How does a protein grip a helical surface where greasy side chains lie right beside charged ones? Covering hydrocarbon is favorable, but covering a charge costs it its water, which a polar partner must replace. That was the problem posed by a YlbF family regulator from Erysipelotrichia.

The target sequence: MDKSVYVLAMELKQFLKEDCRLQLLDKLEIAMNQNAEVMALAYQKDIAVMEYSTTLNHFPNDAEVTVKARQQLFQKKKALDEHPLVRQYLSAYSEVRDLYFTISKILFGDLSFKMKEHP

The starting binder, a nanobody: QVQLVESGGGVVQPGRSLRLSCAASGSISVIDEMGWYRQAPGKQRELVASIGVLENKLNYADSVKGRFTISRDNSKNTMYLQMNSLKPEDTAVYYCYAETFGTFGFPRPGDNLYWGQGTQVTVSS

Predicted complex (target, then binder):
Amino acid sequence: MDKSVYVLAMELKQFLKEDCRLQLLDKLEIAMNQNAEVMALAYQKDIAVMEYSTTLNHFPNDAEVTVKARQQLFQKKKALDEHPLVRQYLSAYSEVRDLYFTISKILFGDLSFKMKEHP
Amino acid sequence: QVQLVESGGGVVQPGRSLRLSCAASGSISVIDEMGWYRQAPGKQRELVASIGVLENKLNYADSVKGRFTISRDNSKNTMYLQMNSLKPEDTAVYYCYAETFGTFGFPRPGDNLYWGQGTQVTVSS
């Protein structure tokens, strides 16, 4: 009757491995990681994220330094997102978001109820 | 990790308004996008509204355009959904979500998506 949290997690992992939408997303992620142009754009965006995050920790949101960092992040993210391979990934990603919403609802609804009944 | 807490749901008559809030807390990552999904009984979930934090790009489902307004208060890490002219078909559980920037620039749903537990909105006479 009861399944351990470990068993339920392993069953969910197997289900996700078999989903064709997630398989496509995995293949596209591998392709992006092997593409030097994409990885250079991703690196530039990651630096911009770190700089923007730092300004948010030290300055008001409307400070000039914060606004400039946000603008740089926007430009770097736009350059990355407009790459044809990244656009394919983001399209596939948008289809997976509904799946992860369903998974989250199940995990925090039904599994929480089952775990509470059978601690 | 990011925790999201919704509030502001309730029971109202058609034509009235509600304002939903979604407060983000916990281990803070830079949030890229926030938004709201809803799910009515027996129906598929639908994106209601979203806001891109960098460019304040707003998206709305066709069914709520002109009636709902999404906004964000960056100083409080809180997002709002102002719902005006409510209709019975707006009855649903409303879930907020947040997406953070991904490792190496790419979001991955298992790593960068955070969901609230939902707040009920019921529109009935």
């Amino acid at each position: 009757m009861d399944k351990s949290v470990y068993v339920l997690a392993m069953e969910l992992k197997q289900f996700l491995k078999e989903d064709c939408r997630l398989q496509l997303l995995d293949k596209l992620e591998i392709a992006m990681n092997q593409n030097a142009e994409v990885m250079a754009l991703a690196y530039q965006k990651d630096i911009a994220v770190m700089e923007y995050s730092t300004t948010l920790n030290h300055f008001p949101n409307d400070a000039e330094v914060t606004v400039k960092a946000r603008q740089q992040l926007f430009q770097k993210k736009k350059a990355l997102d407009e790459h044809p391979l990244v656009r394919q990934y983001l399209s596939a990603y948008s289809e997976v978001r509904d799946l992860y919403f369903t998974i989250s609802k199940i995990l925090f609804g039904d599994l929480s109820f089952k775990m509470k009944e059978h601690p | 990790q990011v925790q999201l807490v919704e509030s502001g749901g309730g029971v109202v008559q058609p034509g009235r308004s509600l304002r939903l809030s979604c407060a983000a807390s916990g281990s803070i990552s830079v949030i890229d996008e926030m938004g709201w999904y809803r799910q009515a009984p027996g129906k598929q979930r639908e994106l209601v509204a979203s806001i891109g934090v960098l460019e304040n790009k707003l998206n709305y489902a066709d069914s709520v355009k002109g009636r709902f307004t999404i906004s964000r208060d960056n100083s409080k890490n809180t997002m709002y959904l102002q719902m005006n002219s409510l209709k019975p078909e707006d009855t649903a559980v409303y879930y907020c979500y947040a997406e953070t920037f991904g490792t190496f620039g790419f979001p991955r749903p298992g790593d960068n998506l955070y969901w609230g537990q939902g707040t009920q909105v019921t529109v009935s006479s």

Numbering runs sequentially along each chain, not by an antibody scheme. All structures and effects on binding here were computed, and none was measured.

At the start, the binder's CDR1 loop formed salt bridges, from D32 to target K77 and from E33 to target R97. CDR2 lay against target L73 and F74, CDR3 reached across to target Y89 and Y93, and the framework covered target F101. Every mutation was made in the binder, on the running best.

## Trial 1

L54E+G102F+P109L+G110A was predicted to diminish binding sharply. In CDR2, L54 had rested on target L73, F74 and K77, whereas glutamate kept only F74, plausibly a poor place for a charge. In CDR3, F102 reached target K45 and Y89, but L109 lost proline's contact with target L25, and A110 found no partner. The start remained the running best.

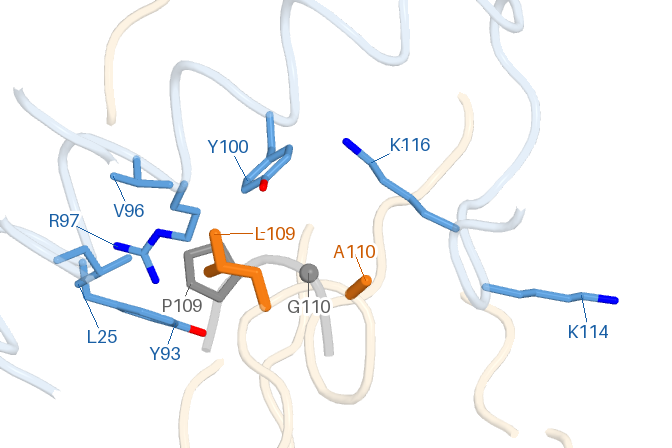
P109L+G110A near target L25, Y93, V96 and Y100, with old side chains gray, new ones orange and target residues blue. The close-ups each come from a single predicted structure, whose polar contacts are dashed; the discussion ignores those that don't recur across predictions.

## Trial 2

For L54I+T103L, the predicted effect was positive. I54 stayed on target L73 and F74 and added a backbone hydrogen bond to R70. Binder T103 had lacked a steady contact, but leucine lay against target D46, V49 and M50, probably burying more hydrocarbon. Binder E55 also paired with target K77. Both mutations were carried forward, with the credit undivided.

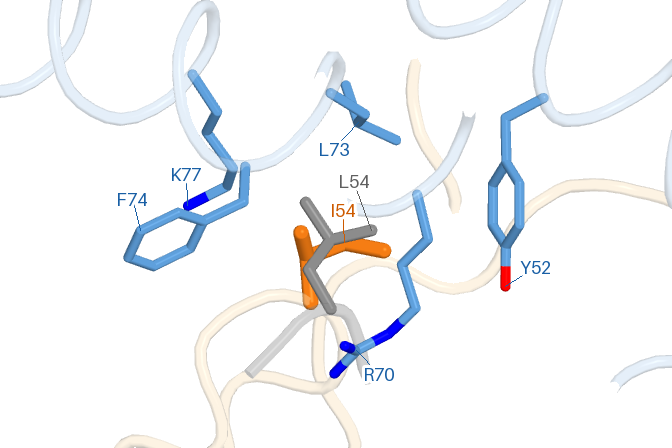
L54I beside target R70, L73, F74 and K77.

## Trial 3

V30I+Y97R was expected to hurt. In CDR1, V30 had nestled against target V49, Y52 and S53, while the larger isoleucine only grazed V49. Binder Y97 had hydrogen-bonded to and lain against target R97; its replacement made no lasting contact, perhaps because like charges repel. The binder shifted, losing its E33 salt bridge, and the pair was dropped.

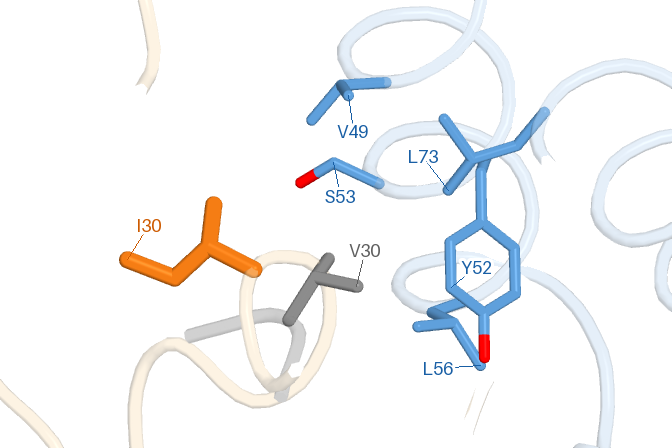
V30I beside target V49, Y52 and S53.

## Trial 4

E55L+F106V was predicted to boost binding. Leucine gave up the salt bridge to target K77 but lay along F74, K77 and K78. Lysine has a long hydrocarbon stem, which may explain why a nonpolar neighbor suited it. Meanwhile, V106 abandoned phenylalanine's broad patch around target M32, A42 and Y89, a loss that does not explain the improvement. Both mutations joined the running best.

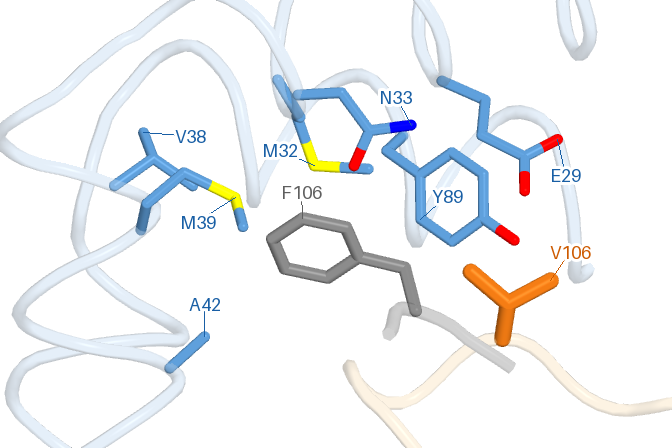
F106V near target E29, M32, A42 and Y89.

## Trial 5

The predicted effect of I54L+G102L was strongly negative. L54 still touched target L73 and F74, and L102 made a backbone hydrogen bond to target K45. Elsewhere, binder V53 lost its backbone bond to target R70, and binder L55 left K77. Altered loop shapes may have been responsible, but these modest changes hardly explain so large a drop. Neither mutation stayed.

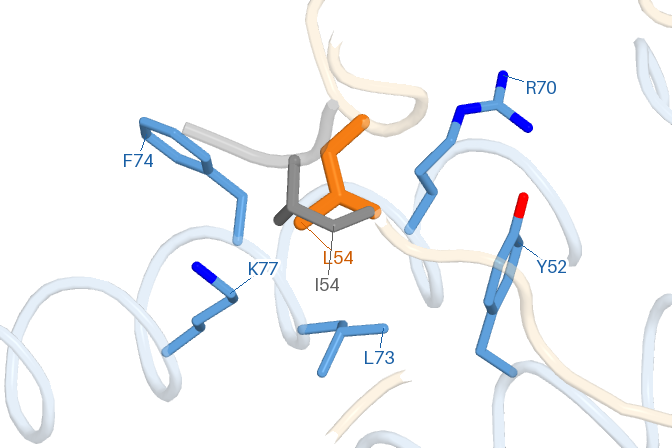
I54L beside target R70, L73, F74 and K77.

## Trial 6

G52L+N56G+Y97F+P107S was expected to help. Positions 52 and 56 had no steady target contact before or after, and position 107 remained marginal. Binder F97 lost tyrosine's hydrogen bond but kept its ring against target R97. In CDR3, G102 gained a backbone bond to target K45, L103 touched D46, and F104 reached N33, suggesting that the loop sat better. All four mutations were carried forward.

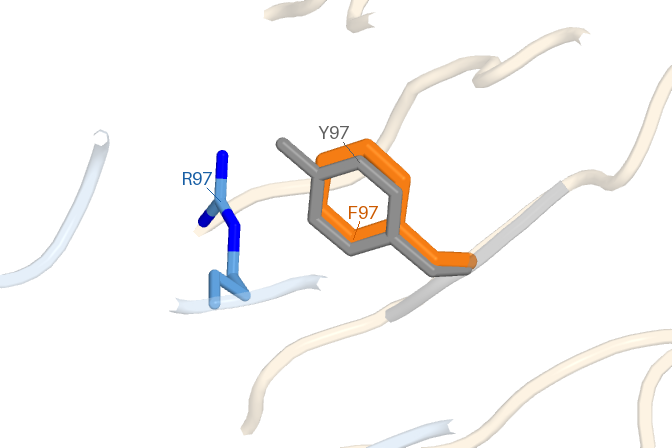
Y97F beside target R97.

## Trial 7

D32T+F104Y was predicted to diminish binding severely. Binder D32 had paired with target K77, and F104 had covered target M32, N33, M39 and A42. The variant had no reliable placement, so its contacts could not be read. Removing the charge or adding a hydroxyl could each have mattered, and both mutations were discarded.

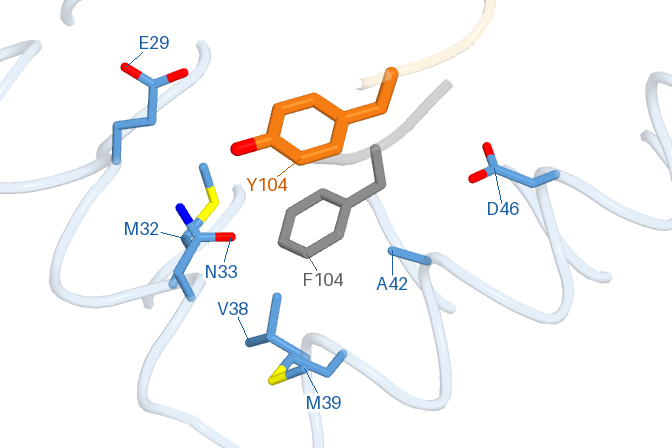
F104Y near target M32, N33, M39 and A42, with the variant laid onto the earlier design's pose.

## Trial 8

V53L+F97E was expected to hurt badly. Binder V53 had bonded through its backbone to target R70, and binder F97 had leaned on target R97. Glutamate might seem a natural partner for arginine, but it removed the aromatic face, and the modelled complex became too uncertain to show any pairing. The running best stood.

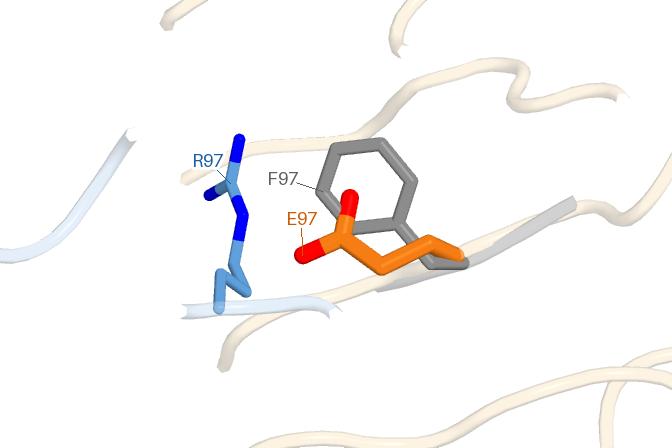
F97E beside target R97, with the variant laid onto the earlier design's pose.

## Trial 9

With I28N+I54A+L55R+F97A, the predicted effect was heavily negative. Binder I28 had touched target N57, I54 and L55 had shared target F74, and F97 had covered target R97. No trustworthy arrangement emerged. Stripping so much nonpolar surface while putting arginine near target K77 and K78 was a plausible cause. None of this was kept.

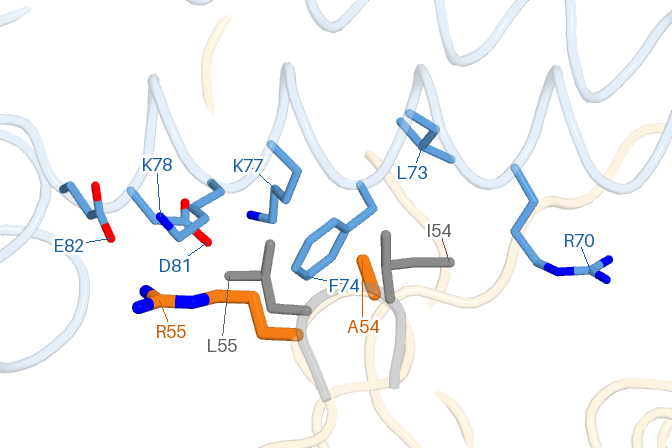
L55R+I54A near target L73, F74, K77 and K78.

## Trial 10

L55E+L113D was predicted to diminish binding greatly. E55 held target F74 but lost leucine's contacts with K77 and K78. In CDR3, D113 added a salt bridge to target R97, where leucine had simply rested. However, the binder moved, and its E33, Y37 and F97 lost interactions with that arginine. The new charge pair apparently could not compensate, and both mutations were dropped.

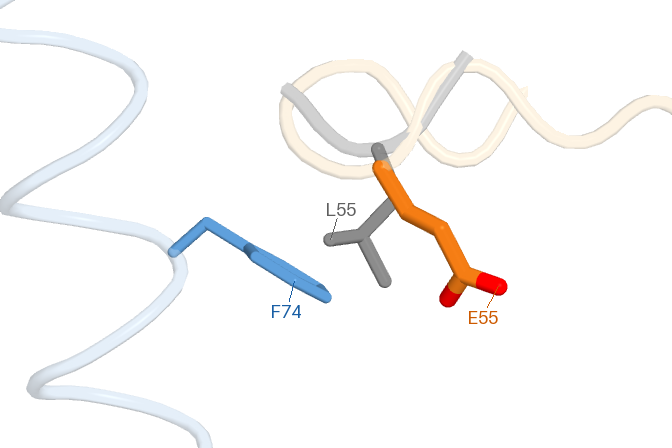
L55E beside target F74, with the old binder laid onto the new pose.

## Trial 11

L55H+F104Y was expected to hurt. H55 kept target K77 and K78 but let go of F74. Y104 retained most of phenylalanine's contacts and hydrogen-bonded to target N33. Since tyrosine was accommodated here, D32T became the likelier culprit in trial 7, although neither trial isolated a mutation. The running best was unchanged.

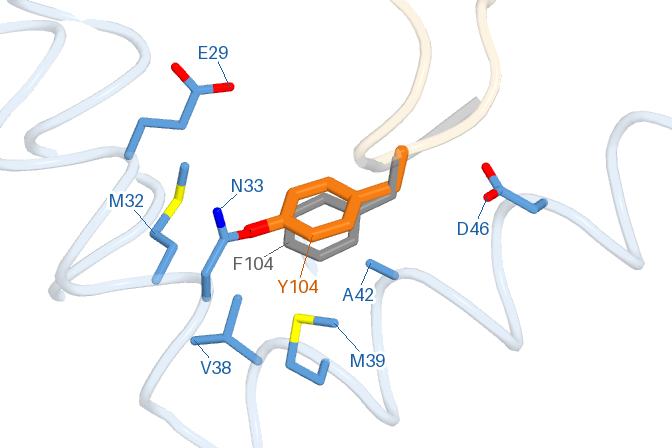
F104Y beside target M32, N33, M39, A42 and D46.

## Trial 12

For F104N+L113Y, the predicted effect was negative and large. Asparagine vacated the patch formed by target M32, N33, M39 and A42, and only brushed D46. Y113 added a hydrogen bond to target R97, but the binder shifted and its P109 left target L25 and E29. The small polar side chain at 104 probably could not anchor the loop. The pair was set aside.

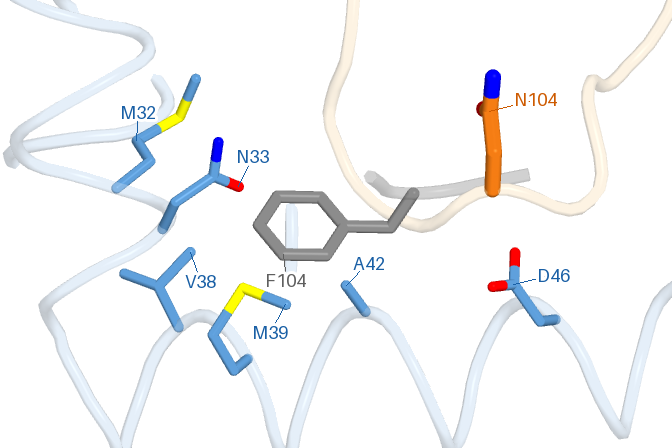
F104N near target M32, M39, A42 and D46.

## Trial 13

V30D+V53D was predicted to diminish binding. The nanobody settled in a different orientation, where D30 paired with target K45 and touched K77 instead of V49, Y52 and S53. D53 lost the backbone bond to target R70. These charges seemed ill suited to the earlier arrangement, and neither was retained.

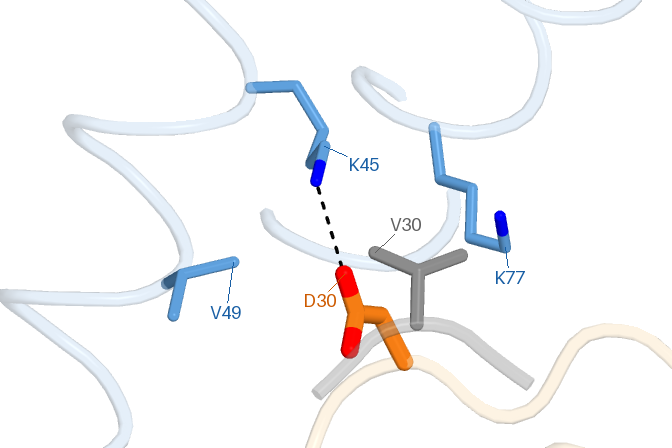
V30D near target K45, V49 and K77, with the old binder laid onto the new pose.

## Trial 14

The predicted effect of L52G+I54L+L55E+V106I was negative. Positions 52 and 106 stayed clear of the target, and L54 matched isoleucine's partners. The clearest change was E55, which again kept target F74 but lost K77 and K78. Binder V30 also left target V49. Thinner nonpolar coverage may have been the cost, and the running best stayed.

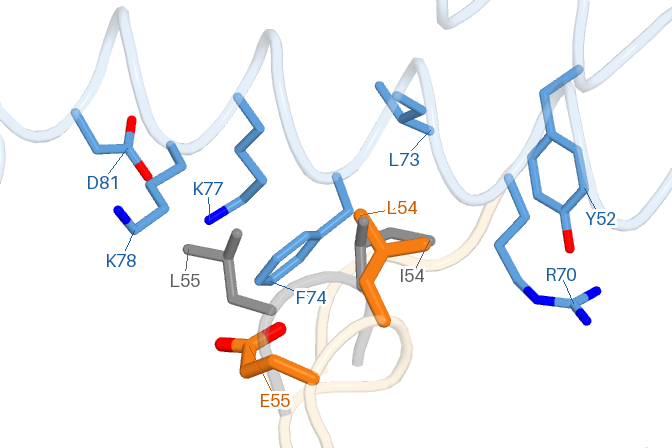
I54L+L55E beside target L73, F74, K77 and K78.

## Trial 15

V53A+S107G+G110S+L113V was expected to hurt considerably. A53 preserved the backbone bond to target R70, V113 stayed on target R97, S110 gained target Y100, and G107 remained peripheral. Yet the binder shifted, and its P109 lost target L25 and E29. The contacts at the mutated positions did not explain the drop, and these mutations were dropped too.

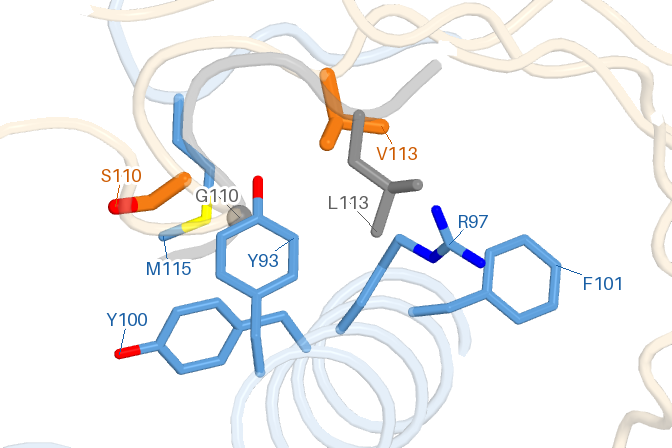
L113V+G110S near target Y93, R97 and Y100.

## What the target wants

The overall best was the design from trial 6, carrying G52L+L54I+E55L+N56G+Y97F+T103L+F106V+P107S. It had a confidently modelled interface and was predicted to bind far better than the start.

Its sequence: QVQLVESGGGVVQPGRSLRLSCAASGSISVIDEMGWYRQAPGKQRELVASILVILGKLNYADSVKGRFTISRDNSKNTMYLQMNSLKPEDTAVYYCFAETFGLFGVSRPGDNLYWGQGTQVTVSS

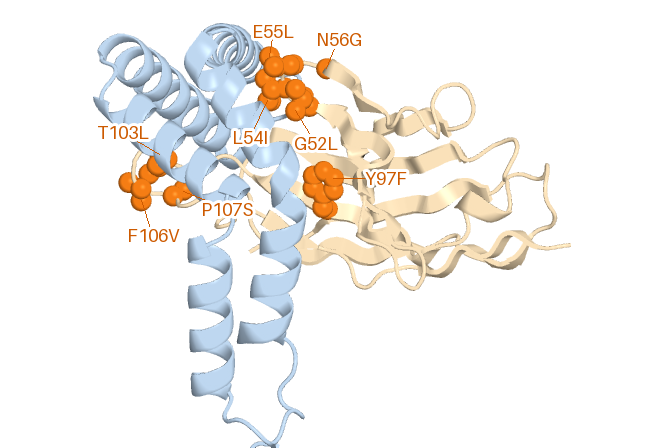
The whole final complex, with the target pale blue, the binder pale orange and side chains that differ from the start as orange spheres.

Because mutations always came in groups, each preference is an inference. The predictions favored nonpolar binder side chains along the helices: V30 against target V49 and Y52, I54 and L55 around target F74 and the neighboring lysines, and F101 between target V49 and L73. In the rest of CDR3, they favored G102 and L103 by target K45 and D46, F104 over target M32, M39 and A42, and P109 by target L25 and Y100.

They also favored keeping the original charge pairs, binder D32 with target K77 and binder E33 and E99 with target R97. That arginine was best served with an aromatic ring at binder 97 and leucine at 113, while framework R45, Y95 and W115 covered target F101.

The predictions argued against charges at binder 30, 54, 55 and 97, bulk at 102, and a small polar residue at 104. Above all, they favored preserving the existing fit over adding a salt bridge or hydrogen bond at its expense.